Designing a nanobody against a GYD domain-containing protein

The target is a GYD domain-containing protein from Pseudomonadota: MLVTINISKGWKTWSEMAKGLEPQMNEQGAKMIWAGTNPDETAVYALIEAKDPSFVKSFGERADIIEIREAAGADVASTTVLTQIDEYYMG

The starting nanobody, numbered sequentially along its chain, is: QWQLVESGGGLVQAGGSLRLSCTASGFTIENQVFGWYRQTAGNEREWVAFIFSSDSASYADSVKGRFTISRDNAKNTVYLQMNSLKPEDTAVYYCAALRPGYEGLSWGQGTPVTVSS

Every structure and every change in binding described here comes from computation, not from measurement.

What do F50T and G101P do to the starting design? The binder's Phe50, in CDR2, rests against the target's Ile68 and Ala71, and the backbone of Gly101, in CDR3, hydrogen-bonds to target Glu27.

Result: The modelled interaction gets far weaker, with no reliable binding position, so the starting design remains the current lead. Threonine offers less nonpolar surface and proline lacks a backbone NH; either could be responsible.

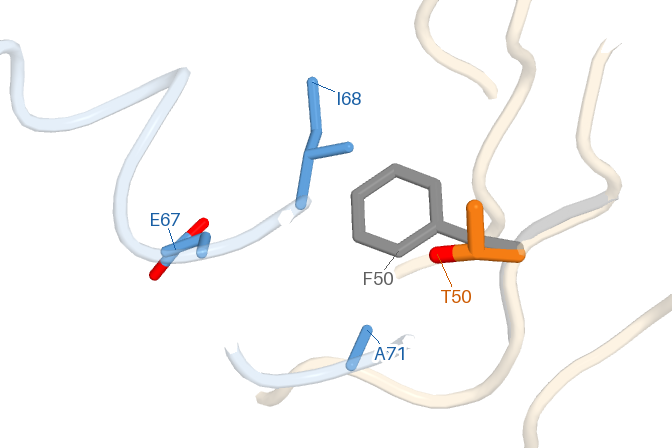
F50T overlaid on the earlier pose near target Glu67, Ile68 and Ala71, with the old side chain gray, the new one orange and target residues blue. Only one of the repeated predictions is pictured each time, with dashes for its possible hydrogen bonds; some don't hold up in repeat predictions, and the text doesn't count them.

How do S58Y, E103F and G104W fare? Ser58, in CDR2, hydrogen-bonds to the target's Lys9 and Ala71 backbone. In CDR3, Glu103 lies against target Arg62, and the Gly104 backbone bonds to target Asp64.

Result: This mutant's modelled interaction is much weaker, and its placement is uncertain. Three new aromatic rings may be more than the interface can accommodate.

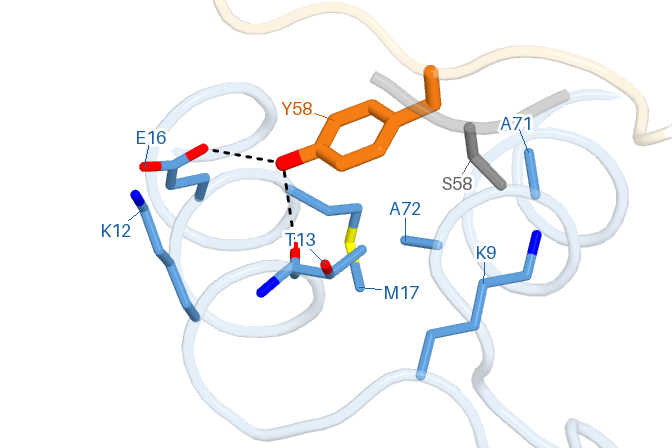
S58Y near target Lys9, Thr13 and Ala71.

What about Q32K, V33I and E103P? In CDR1, Gln32 has no steady contact, while Val33 touches the target's Gly20 and Ile68. The binder's Glu103 meets target Arg62.

Result: The modelled interaction gets stronger, and this mutant becomes the current lead. Ile33 also reaches target Leu21, Lys32 makes no lasting contact, and Pro103 only grazes target Arg62. Elsewhere, Phe50 gains contact with target Glu67, and the Asp55 backbone bonds to target Glu16. Isoleucine's extra carbon may fill the nonpolar patch better, but the three effects cannot be separated.

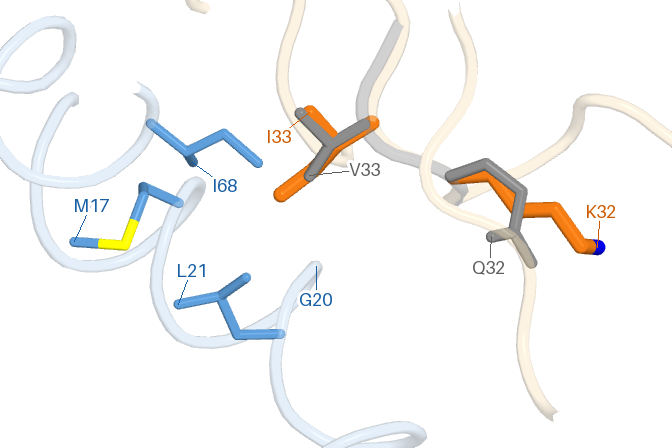
V33I and Q32K with target Met17, Gly20, Leu21 and Ile68.

What follows from F52I and S53Q in CDR2? Phe52 sits among the target's helical residues Thr13, Glu16, Met17, Ala71 and Ala72. Ser53 bonds to the backbone of target Glu16 and touches target Lys19.

Result: A far weaker modelled interaction, with no dependable pose. Isoleucine probably cannot cover the surface that the ring spans, though the longer glutamine may also interfere.

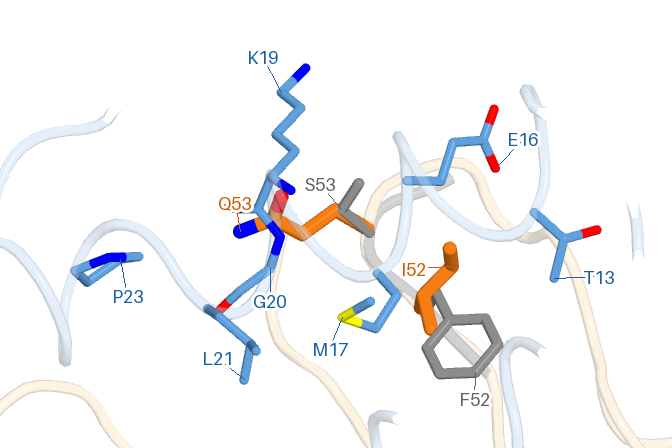
F52I and S53Q overlaid on the earlier pose near target Thr13, Glu16, Met17 and Lys19.

What if S53N is paired with D55R? Ser53 contacts the target's Glu16 and Lys19, and its CDR2 neighbor Asp55 bonds to that glutamate through its backbone.

Result: The modelled interaction is about the same, and the current lead stays. Asn53 touches the same target residues, Arg55 keeps the backbone bond, and Ser54 loses contact with target Glu16. A bond made by the backbone may explain why position 55 tolerates a charge reversal.

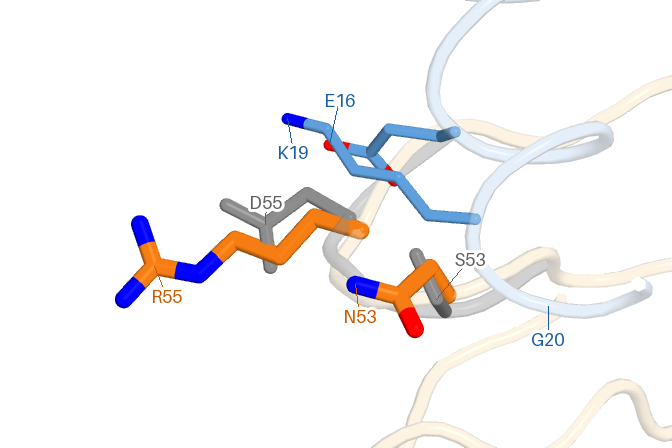
S53N and D55R beside target Glu16, Lys19 and Gly20.

How does the binder respond to I33Q and S58L? Ile33 lies against the target's Gly20, Leu21 and Ile68, while Ser58 touches target Ala71 and bonds to its backbone.

Result: The modelled interaction weakens sharply, leaving the pose unresolved. Glutamine brings a polar group to a nonpolar patch, and leucine replaces a small hydroxyl-bearing side chain with bulk. Either might be costly.

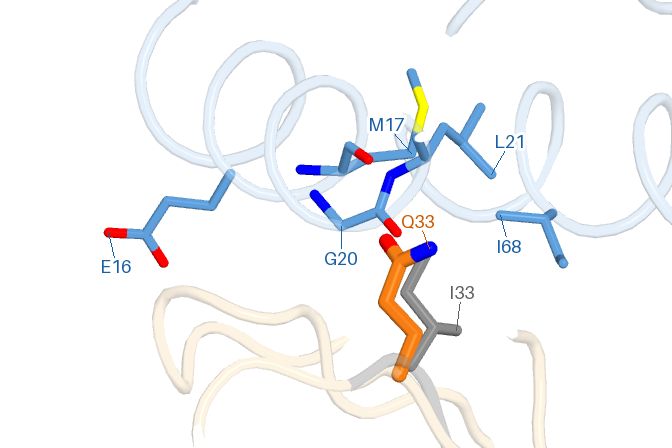
I33Q overlaid on the earlier pose near target Gly20, Leu21 and Ile68.

What happens with I33S, F52V and R99V? Ile33 covers the patch around target Leu21, Phe52 bridges the target helices carrying Met17 and Ala72, and the backbone of Arg99, in CDR3, bonds to target Gln24.

Result: The modelled interaction is far weaker, and no convincing arrangement emerges. Shrinking two hydrophobic side chains plausibly removes too much packing, although R99V may contribute.

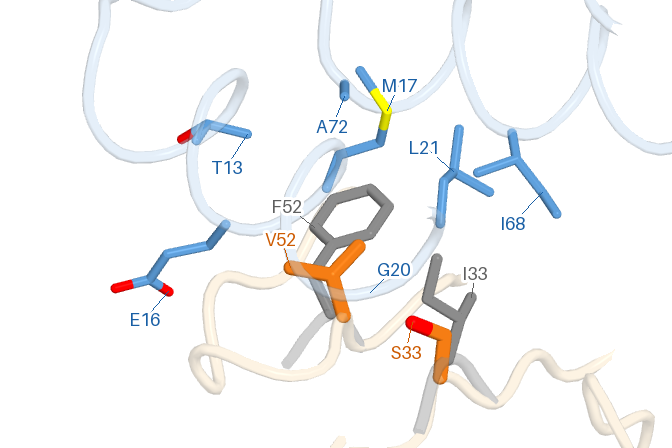
F52V and I33S overlaid on the earlier pose near target Met17, Leu21, Ile68 and Ala72.

Where do F50K and F52L take the design? Phe50 contacts the target's Glu67, Ile68 and Ala71, and Phe52 covers the adjoining surface around target Met17.

Result: To a much weaker modelled interaction, without a trustworthy pose. Lysine could in principle pair with target Glu67, but losing both rings likely outweighs any such gain.

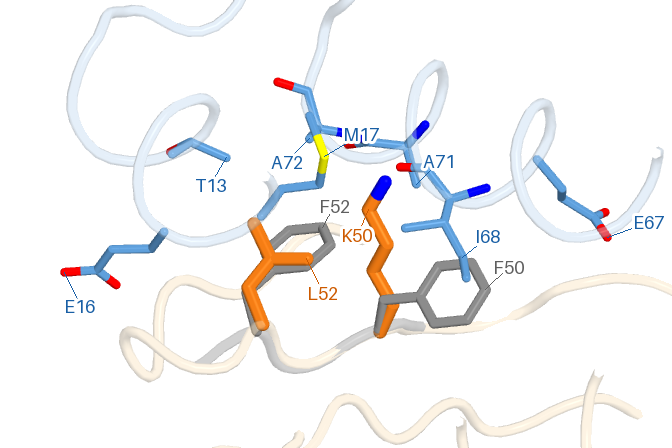
F52L and F50K overlaid on the earlier pose near target Met17, Glu67, Ile68 and Ala71.

And F50W with S58V? Phe50 rests on the target's Glu67, Ile68 and Ala71, and Ser58 hydrogen-bonds to that alanine's backbone.

Result: The modelled interaction holds roughly steady, and neither substitution is kept. Trp50 touches only target Ile68, and Val58 meets target Ala71 without the hydrogen bond. Framework Tyr37 loses its packing against target Glu67, as does Phe52 against target Ala71. An aromatic ring at 50 and a compact residue at 58 appear to be enough.

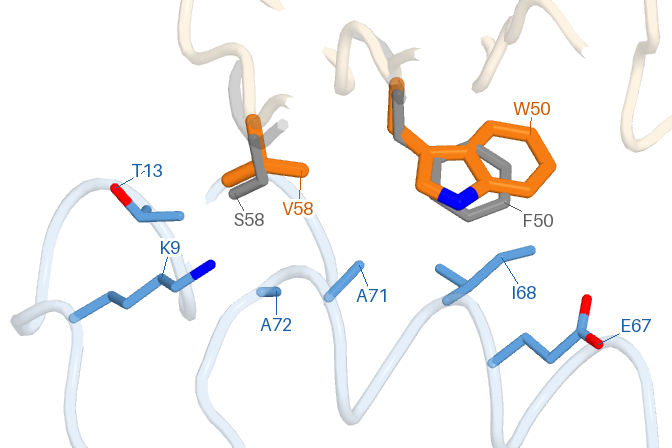
S58V and F50W with target Lys9, Glu67, Ile68 and Ala71.

What comes of F52W and G104R? Phe52 nestles against the target's Thr13, Glu16, Met17, Ala71 and Ala72, and the Gly104 backbone bonds to target Asp64.

Result: The modelled interaction gets weaker. Trp52 keeps those contacts and adds target Ile68, while Arg104 only brushes target Arg62 and Asp64. The binder's Leu98 and Leu105 gain contacts with target Ile65 and Asp64, respectively, but Phe50 leaves target Glu67, and Asp55 and Ser56 lose their backbone bonds to target Glu16. The larger ring may displace CDR2, or arginine may disturb CDR3.

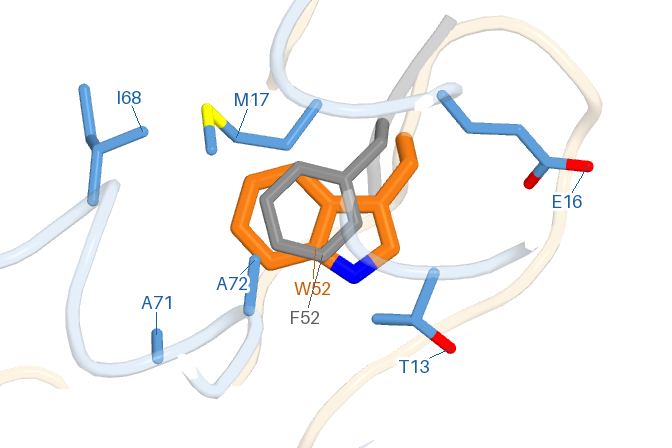
F52W among target Thr13, Glu16, Met17, Ile68 and Ala72.

How do F52N, R99K and Y102L work out? Phe52 lies across the target's Met17 and Ala72, while Arg99 and Tyr102, in CDR3, bond to target Gln24 through their backbones.

Result: The modelled interaction becomes far weaker, and the binder cannot be placed reliably. Small, polar asparagine seems a poor replacement for the ring, though the CDR3 substitutions may share the blame.

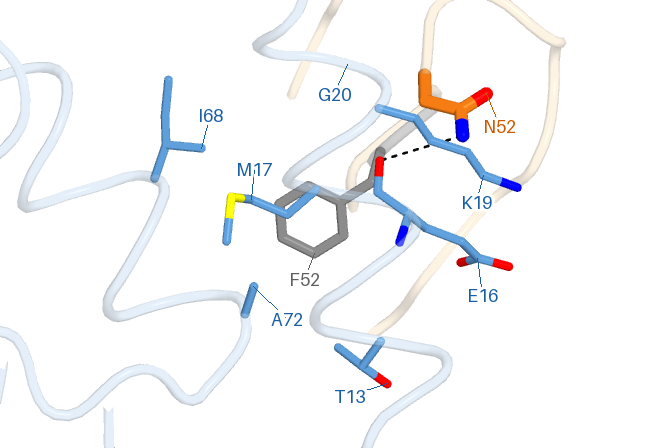
F52N near target Thr13, Glu16, Met17 and Ala72.

What does N31L do alone? Asn31, in CDR1, makes only glancing contact with target Gly20.

Result: It makes the modelled interaction much weaker, with no clear pose. The contacts do not explain this; perhaps asparagine supports the loop's shape.

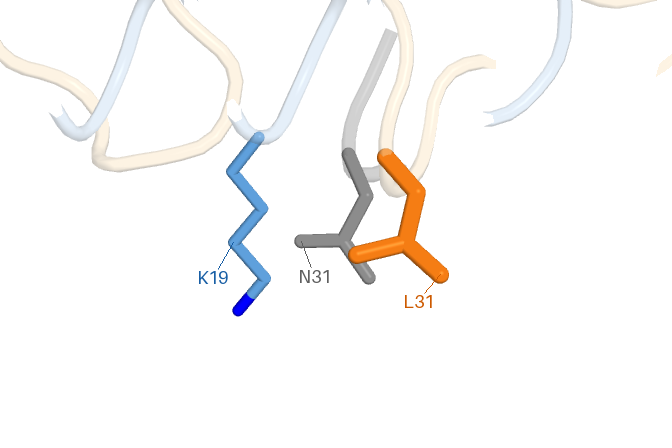
N31L overlaid on the earlier pose near target Lys19.

What does S54G do alone? Ser54, in CDR2, leans against target Glu16.

Result: The modelled interaction strengthens, making this mutant the current lead. The Gly54 backbone now hydrogen-bonds to target Glu16. Glycine allows backbone angles that other residues disfavor, which may help the loop turn toward the glutamate.

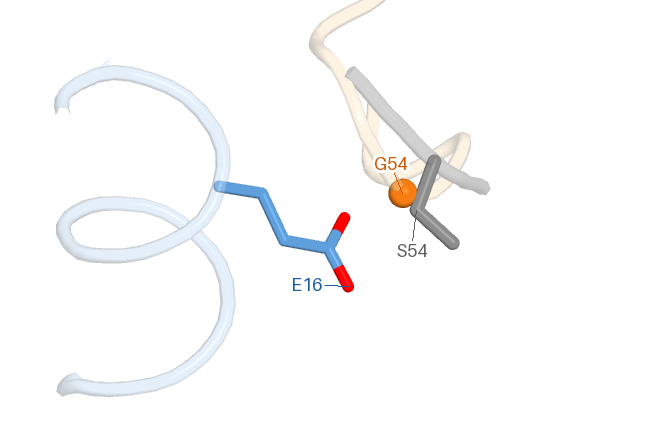
S54G beside target Glu16.

How about F34M with S53T? Phe34, in CDR1, has no steady target contact. Ser53 shares a backbone-to-backbone bond with target Glu16 and touches target Lys19.

Result: A stronger modelled interaction, and both substitutions join the current lead. Thr53 bonds to the backbone of target Glu16 and packs against both Glu16 and Lys19. Met34 has no lasting target contact, and Ile33 loses target Leu21 and Ile68. Threonine's methyl group may improve the fit, or methionine may act from within the nanobody.

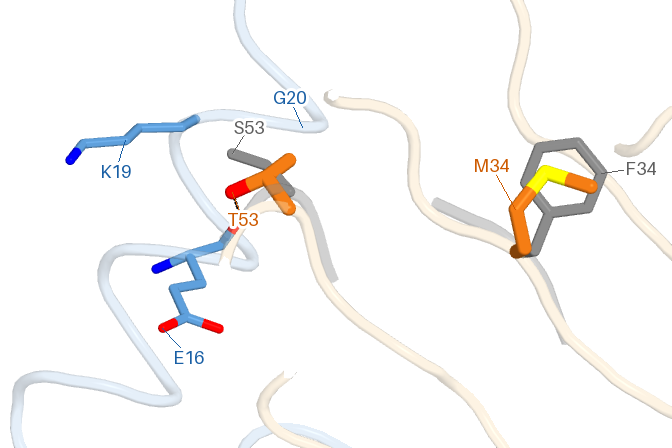
S53T and F34M with target Glu16, Lys19 and Gly20.

What happens when S58Y is made by itself? Ser58 hydrogen-bonds to target Lys9 and to the backbone of target Ala71, against which it also rests.

Result: The modelled interaction gets far weaker. Tyr58 touches the target's Lys9, Thr13 and Ala71 and bonds to Thr13, and Ile33 regains target Leu21. However, serine's hydrogen bonds are gone, Gly54 and Asp55 lose theirs to target Glu16, and Ser56 leaves target Thr13. Since valine was tolerated here alongside F50W, bulk that shifts CDR2 is the likelier cause.

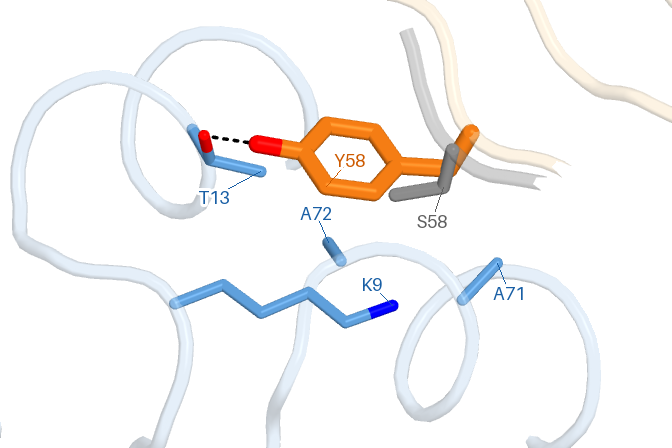
S58Y with target Lys9, Thr13, Ala71 and Ala72.

What does adding a hydroxyl through F52Y change? Phe52 contacts the target's Thr13, Glu16, Met17, Ala71 and Ala72.

Result: The modelled interaction is essentially unchanged, so the current lead keeps Phe52. Tyr52 retains the packing except with target Ala71, and bonds to the backbones of target Ile68 and Ala72. Those bonds may just repay the cost of removing the hydroxyl from water.

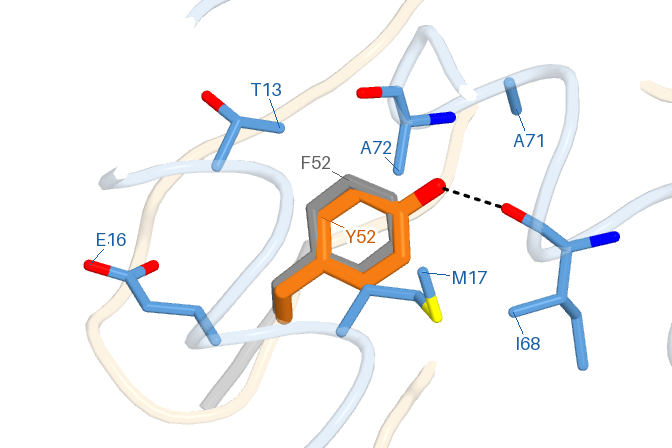
F52Y among target Thr13, Glu16, Met17, Ile68 and Ala72.

The best design carries Q32K, V33I, F34M, S53T, S54G and E103P. Its interface is confidently predicted, and its modelled interaction is far stronger than the starting design's. Its sequence is: QWQLVESGGGLVQAGGSLRLSCTASGFTIENKIMGWYRQTAGNEREWVAFIFTGDSASYADSVKGRFTISRDNAKNTVYLQMNSLKPEDTAVYYCAALRPGYPGLSWGQGTPVTVSS

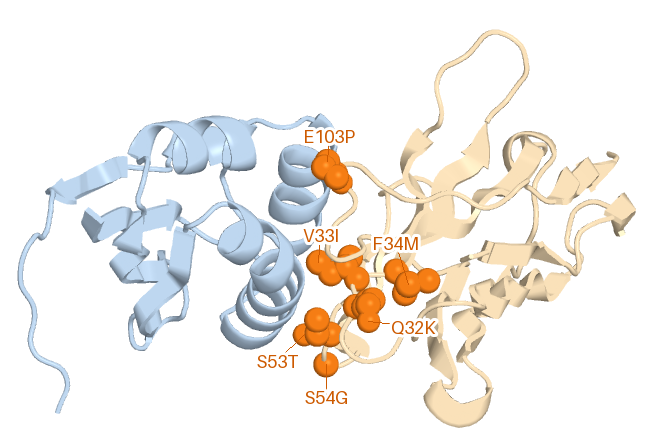
The final complex, with the target pale blue, the binder pale orange and side chains that differ from the start as orange spheres.

Against this target, the predictions favor phenylalanine or tyrosine at binder position 52, spanning the helices around target Met17 and Ala72, and an aromatic residue at 50 against target Ile68. They also favor a hydrophobic residue at 33 near target Gly20, although positions 33 and 50 were only changed in combination. CDR2 does best wrapped around target Glu16, with glycine at 54, threonine at 53 (gained together with Met34) and a small residue at 58. The best design also retains the Tyr37 bond to target Glu67 and the CDR3 backbone bonds to target Gln24 and Glu27.

The predictions disfavor tyrosine at 58 and leucine at 31, each tested alone, and every combination that removes the ring at 50 or 52 or makes 33 polar. They also caution against larger side chains that add contacts at the expense of the backbone bonds to target Glu16.